# Refining a minibinder against a Methanocella protein

The target is a Methanocella protein containing a putative pyridoxamine 5'-phosphate oxidase domain.

Target sequence: MRSMIMASKTSKNNPRKKAGDDGVIKLPAMTKKETDALLKSCQVCRMALNDRVCPYLICLDYVYTGGKMYFHFADYGRKMDLIRKDPHVSVELDSYNKSVTEYQNATFMGRLSPVTDASEKKRASAALVKAIRPRTGAKKVAARHGYDKLDESLFASGDSMLMRLDVEEYVALKSPGS

Starting binder sequence: NEEEIRKQMKELEKLKKFYKKEKKLEAEVIEVEGELFLVVTDPKGKFLHIFIEDGEVVAFRLN

Predicted complex (target, then binder):
């Protein structure tokens, strides 16, 4: 019975969803299709990590592929220390025009998990490379001779971790009349 | 297009053979989001991603 009421709560008939406690009109929800499109179009997100006094907010690249968000972290430092203590995070992304009259905003809450499956790791890291290469250094490799020595500078020298966000809940809202 | 993808696959397969036979490294051509990658795995398990961009062979590493 509650699942039928949950479907009714996602409808436009829910009075609390249409108007707030003080009569302020709440922003319309994005559809799944709109949310997927936003996730595919953005290149950078904001992630809030749990810390004792203030949340620790970072800006980082991500990729959305196979219906999941993936991130590439150094395997050390403050953000990794915080993730090891508590892997629950919030991830926010948005899109807006110059006048901020047309906008979308989505926040995804869940936990970060290391990607351990070899096939998933290869596919997600390739998608991430594709997404971030215009903003980061890519080394041009001559087809004839660039591969014969397997230059150490072509492979990452530091430790890193590919992580996936396992989404537990999200809120996705858009400008009125959109 | 199909012809461009076929050309890229042929070049990446040639590079795959080089890494597997000459360098004795794991190498695999995969397709992700409509784009081809040759993923070469070094002995420590780190990846080098190789792909064709604007007719050129490009290698990229994640830090």

The binder has 63 residues, arranged as a helix and four strands. Its helix lies against target Y147 and L150. Its first three strands cover the target helix running from K121 to R133, where charged side chains flank A126 and V129. Strand 4 pairs with the target backbone at K139 and V141, and the binder's tail reaches target H72 and L128.

Every verdict on binding here, like every structure, comes from prediction rather than measurement. Each mutant is built on the baseline, the best design so far, and compared with it.

## The binder helix and the flanks of the sheet

For L15I with Y19F, predicted binding to the target is higher. Both helix positions keep their partners: I15 rests on target Y147, and F19 on target L150. Removing the tyrosine hydroxyl may suit that nonpolar leucine, though the effects of the two substitutions cannot be separated. Nearby, binder L25 gains contact with target F155, while binder K23 loses its hydrogen bond to the backbone of target D148. This mutant becomes the baseline.

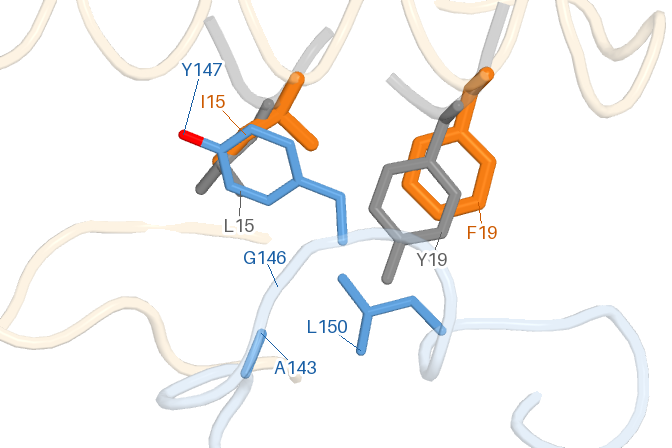
Y19F and L15I beside target Y147 and L150, with old side chains in gray, new ones in orange and target residues in blue. The close-ups each come from a single predicted structure, whose polar contacts are dashed; only those that persist from model to model count as bonds in the text.

Against the baseline, I15W with E33W is predicted to be far worse. On the helix, W15 spreads beyond target Y147 to A143, G146 and L150. In a binder loop, W33 lies against target T65, A127 and K130, but the hydrogen bonds that E33 makes to T65 and K130 are gone. The added bulk may be a poor trade for those polar interactions. Neither substitution is kept.

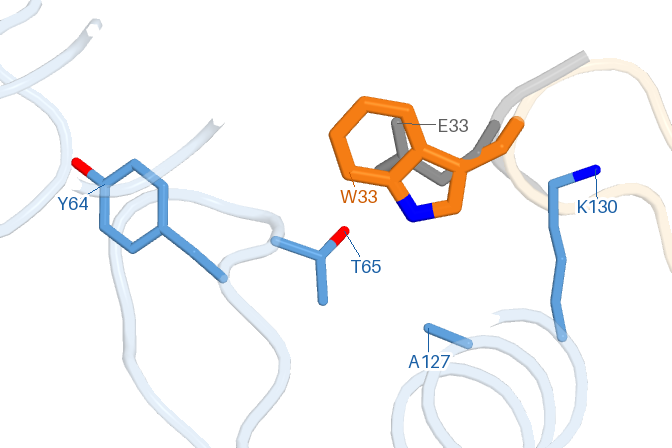
E33W beside target Y64, T65, A127 and K130.

With E28D and D42E, modelled binding weakens sharply. Both substitutions preserve charge and change only length. On strand 1, D28 retains the salt bridge to target K122. On strand 2, E42 loses contact with target F155, as do binder L25 and V40. Disturbed packing around that ring is a plausible cause, although neither substitution is tested alone. The baseline stands.

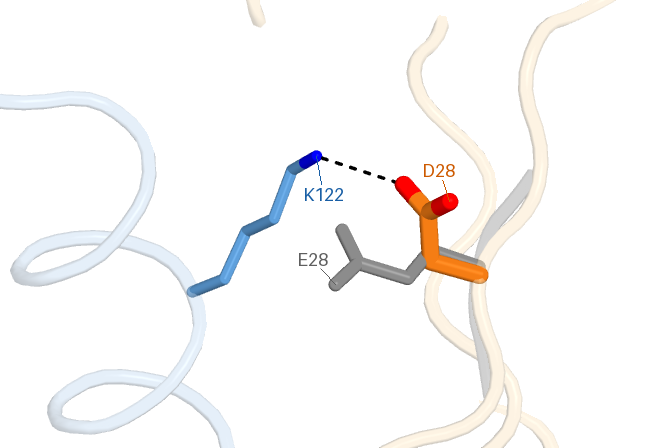
E28D beside target K122.

The mutant carrying K23N and F51W is predicted to lower affinity. K23, on the helix, only grazes the target around D148 to E152, and N23 has no lasting contact. On strand 3, W51 keeps target R133 and adds V129 and A138, while binder F60 loses R133. The larger ring may compete for space that F60 already uses. Both substitutions are dropped.

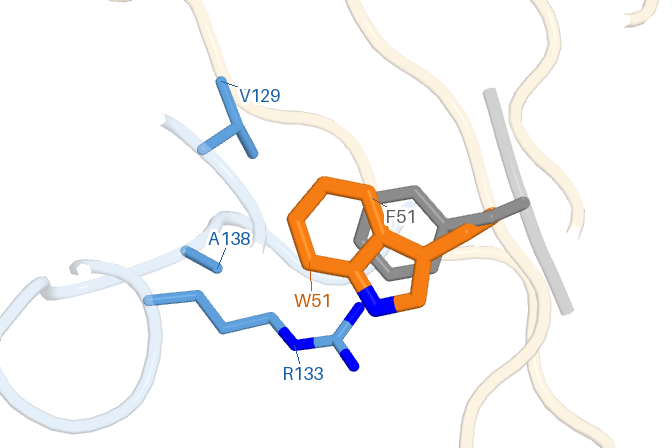
F51W beside target V129, R133 and A138.

## The tail, strand 3 and the helix face

For K23F with L62T, predicted binding is much lower. The mutant cannot be placed reliably on the target, so its contacts are unknown. In the baseline, K23 is peripheral, whereas L62 in the tail nestles among target H72, S125, L128 and V129. A shorter, more polar threonine may fill that space poorly, but K23F could also contribute. The pair is discarded.

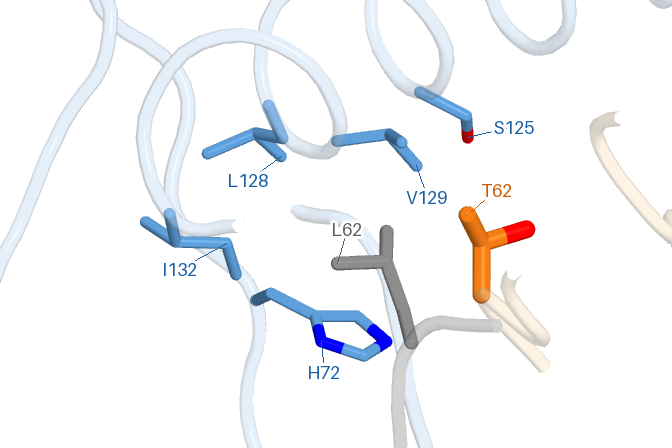
L62T among target H72, S125, L128 and V129.

Relative to the baseline, F19N with F47Y is computed to be far worse. Again, no dependable bound arrangement emerges. Asparagine removes the ring that meets target L150, and tyrosine adds a hydroxyl where F47, on strand 3, lies along target K121, K122 and S125. Both make a packing residue more polar, and either could be responsible. Neither is carried forward.

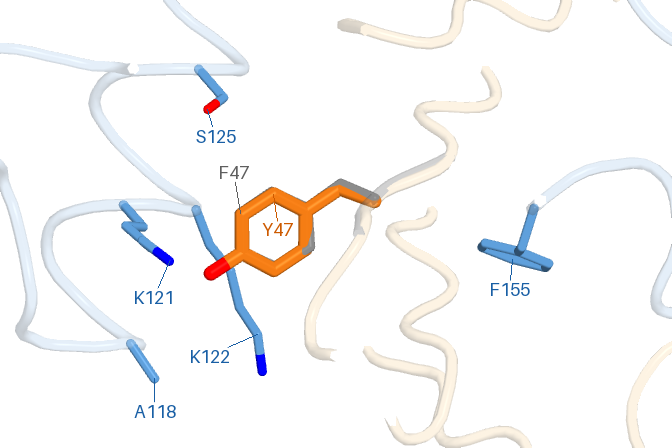
F47Y beside target K121, K122, S125 and F155.

With F47D alone, predicted binding weakens greatly. An acid might seem a natural partner for target K121 and K122, yet D47 forms no salt bridge and only brushes target K121 and F155. Lysine carries a long hydrocarbon stem below its charge, and position 47 probably needs to cover that nonpolar surface. The baseline is unchanged.

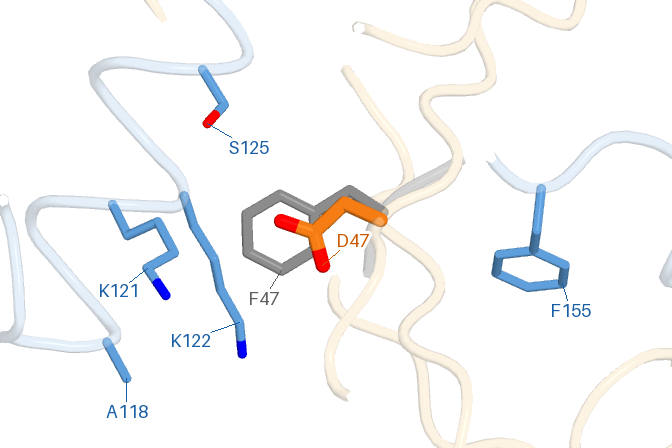
F47D beside target K121, K122, S125 and F155.

The F47K and N63L mutant is predicted to be strongly affinity-lowering. Its position on the target is uncertain, so only the old contacts offer clues. K47 would bring a positive charge to the spot where F47 meets target K121 and K122, inviting repulsion. The terminal N63 only skims target H72 and S160, and the effect of leucine there is unresolved. Both are set aside.

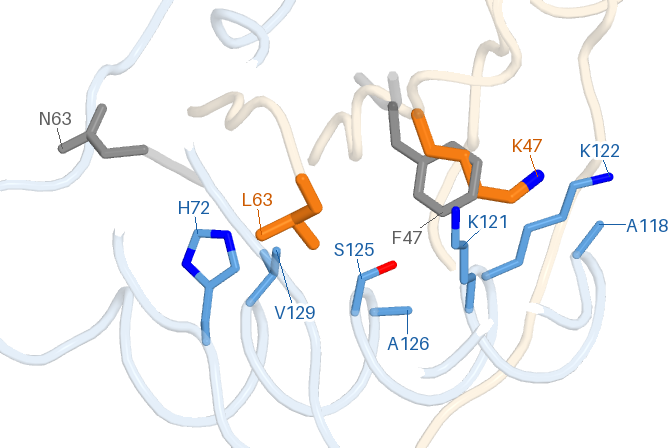
N63L and F47K laid onto the baseline's pose, near target H72, K121, K122 and S125.

For F19Y with T41D, computed binding is lower. The restored Y19 still touches target L150 and now hydrogen-bonds to its backbone. On strand 2, D41 turns a glancing contact with target K122 into a salt bridge. Polar groups must shed water to enter an interface, and these new bonds may not repay that cost. Binder F47 also loses contact with target S125. The baseline keeps F19 and T41.

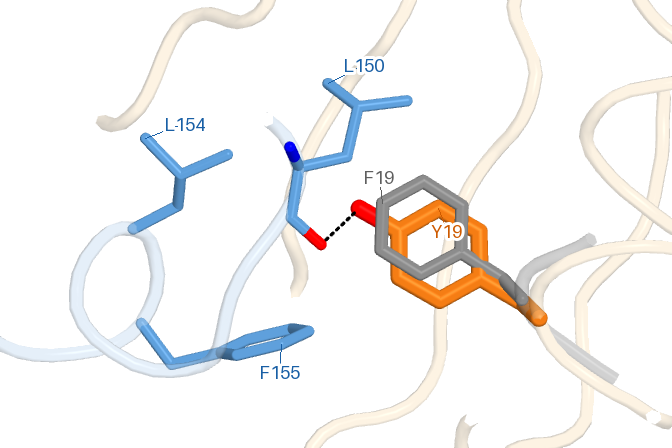
F19Y beside target L150, L154 and F155.

Compared with the baseline, L62D is predicted to be worse. Leucine fits against target H72, S125, L128 and V129, whereas aspartate makes only faint contact with H72, L128 and A156. This single substitution suggests that the partly nonpolar pocket prefers a hydrophobic occupant, which also fits the earlier mutant containing L62T. L62 stays.

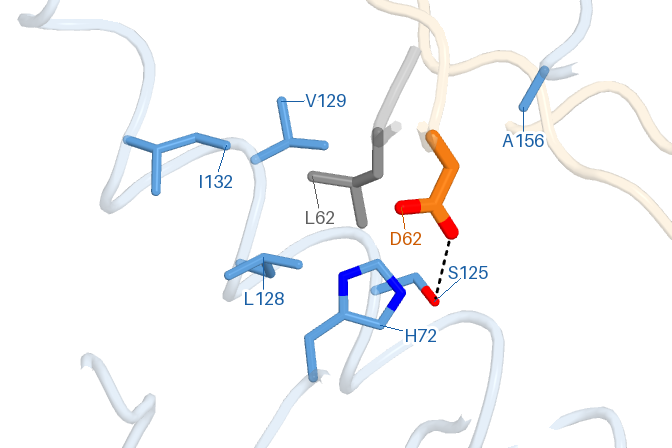
L62D among target H72, L128, V129 and A156.

With F47L, predicted binding improves. L47 keeps contact with target K121 but gives up K122 and S125, so the local contacts do not explain the gain. Elsewhere, binder E33 gains a salt bridge to target K130, and binder R61 a hydrogen bond to the backbone of target L154. Perhaps a smaller side chain that remains hydrophobic lets the binder settle more comfortably. F47L joins the baseline.

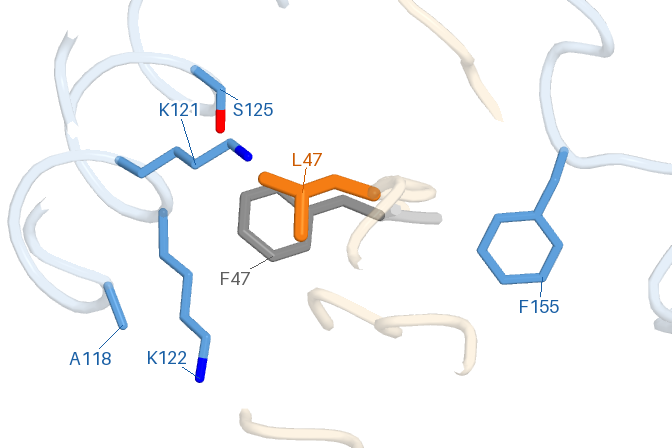
F47L beside target K121, K122, S125 and F155.

The mutant combining F18H and L47K is expected to lower affinity substantially. It yields no trustworthy model of the complex. Histidine puts a more polar ring where F18 meets target Y147 and L150, and lysine replaces the leucine next to target K121. Both mutants containing K47 fare badly, consistent with charge repulsion, though each carries a second substitution. F18 and L47 are retained.

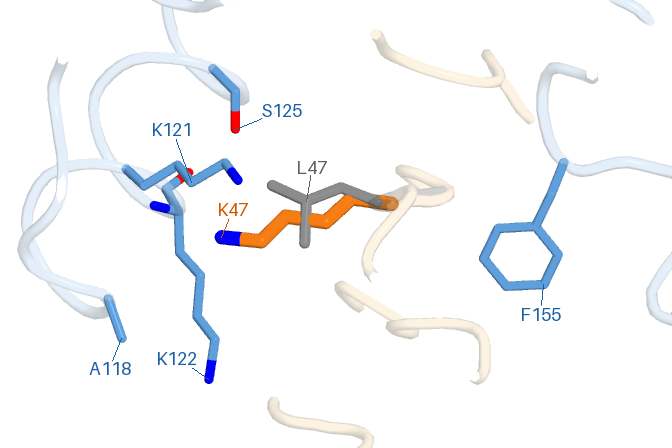
L47K laid onto the baseline's pose, near target K121, K122 and S125.

## The target loop from F155 to G158

For K46N, modelled binding is lower. K46, on binder strand 3, hydrogen-bonds to the backbone of target A156, S157 and G158. N46 loses those bonds and scarcely reaches target F155 and A156. Lysine's long arm and charged tip probably suit the exposed carbonyl oxygens of this loop better than a short amide does. K46 stays.

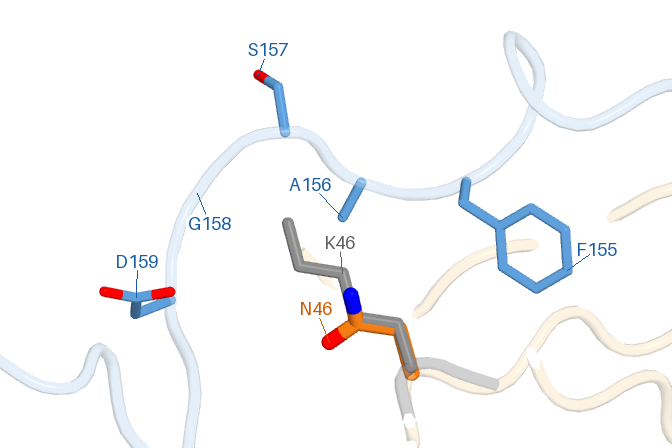
K46N beside target F155, A156, S157 and G158.

Set against the baseline, F18I with K46F is predicted to be far worse. On the helix, I18 keeps target Y147 but loses L150. F46 leans on target G158, but its ring cannot replace lysine's hydrogen bonds. Lost packing and lost polar bonds may both contribute, and neither substitution is kept.

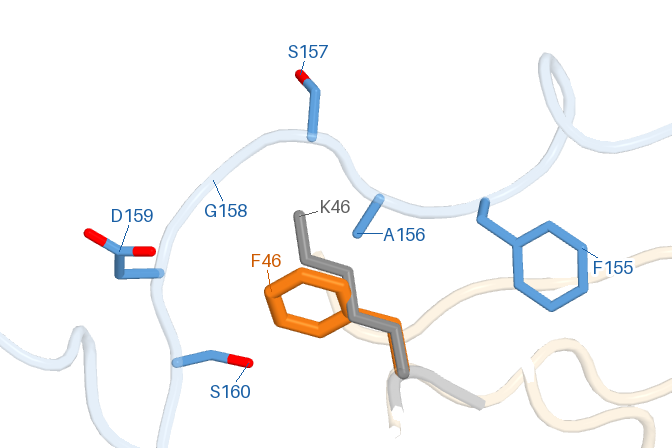
K46F beside target A156, S157, G158 and D159.

With K14A and K46T, computed binding weakens markedly. Helix position 14 makes only slight contact with target Y147 before and after, although binder E11 loses its hydrogen bond to that tyrosine. T46 touches target F155 without bonding to the loop backbone. This again points to a need for lysine's reach, though K14A may add to the loss. The baseline stands.

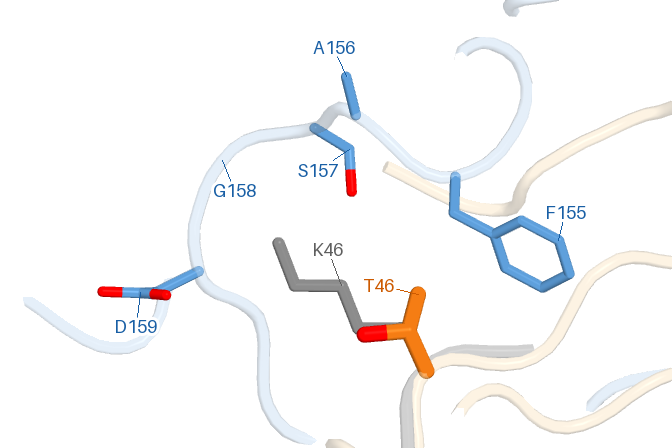
K46T beside target F155, A156, S157 and G158.

## The middle of the target helix

The mutant carrying K10A and H49F is predicted to enhance affinity. Helix position 10 has no persistent target contact in either form. On strand 3, F49 covers target S125, A126 and V129 as H49 does, but without the hydrogen bonds to S125 and the A126 backbone. Binder I50 also gains contact with target L150. A nonpolar ring plausibly suits this largely hydrophobic patch, but alanine could help by stabilizing the binder helix, so the credit stays with the pair. Both are kept.

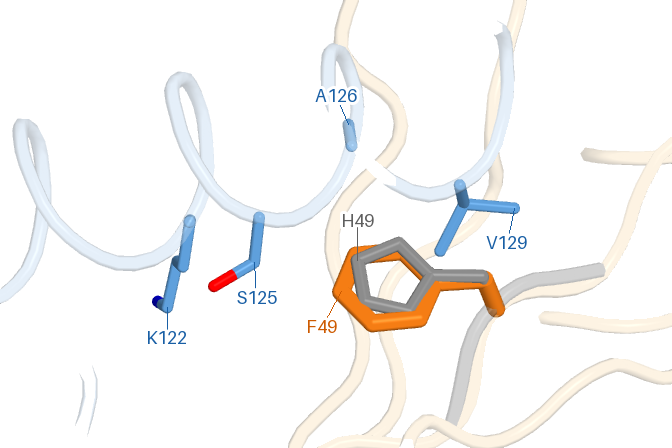
H49F beside target K122, S125, A126 and V129.

## The whole interface

The best design carries K10A, L15I, Y19F, F47L and H49F, and is predicted to bind far better than the starting binder, with a confidently modelled interface.

Final binder sequence: NEEEIRKQMAELEKIKKFFKKEKKLEAEVIEVEGELFLVVTDPKGKLLFIFIEDGEVVAFRLN

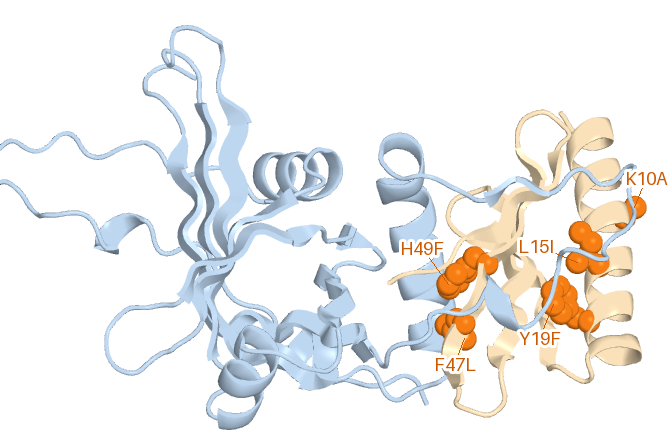
The final complex, with the target in pale blue, the binder in pale orange and the side chains that differ from the start as orange spheres.

The predictions favor a hydrophobic binder surface along the target helix, bordered by polar contacts. Single substitutions give the clearest guidance: leucine at binder position 47 against target K121, leucine at 62 beside target L128 and V129, and lysine at 46 to reach the backbone of target A156 to G158.

Paired substitutions, less decisively, support phenylalanine at binder position 49 over target A126 and V129, and nonpolar I15, F18 and F19 against target Y147 and L150. At the edges, the best model keeps salt bridges from binder E28, E33 and E35 to target K122, K130 and R133, respectively. Binder F37, F60 and the backbone pairing of strand 4 also persist, though no substitution tests them.

The predictions argue against charge at binder positions 47 and 62, against replacing K46 and, more tentatively, against disturbing the packing around target F155. Extra contacts alone are a poor guide: the mutants that add tryptophans, or a salt bridge from position 41, are all predicted to bind less well.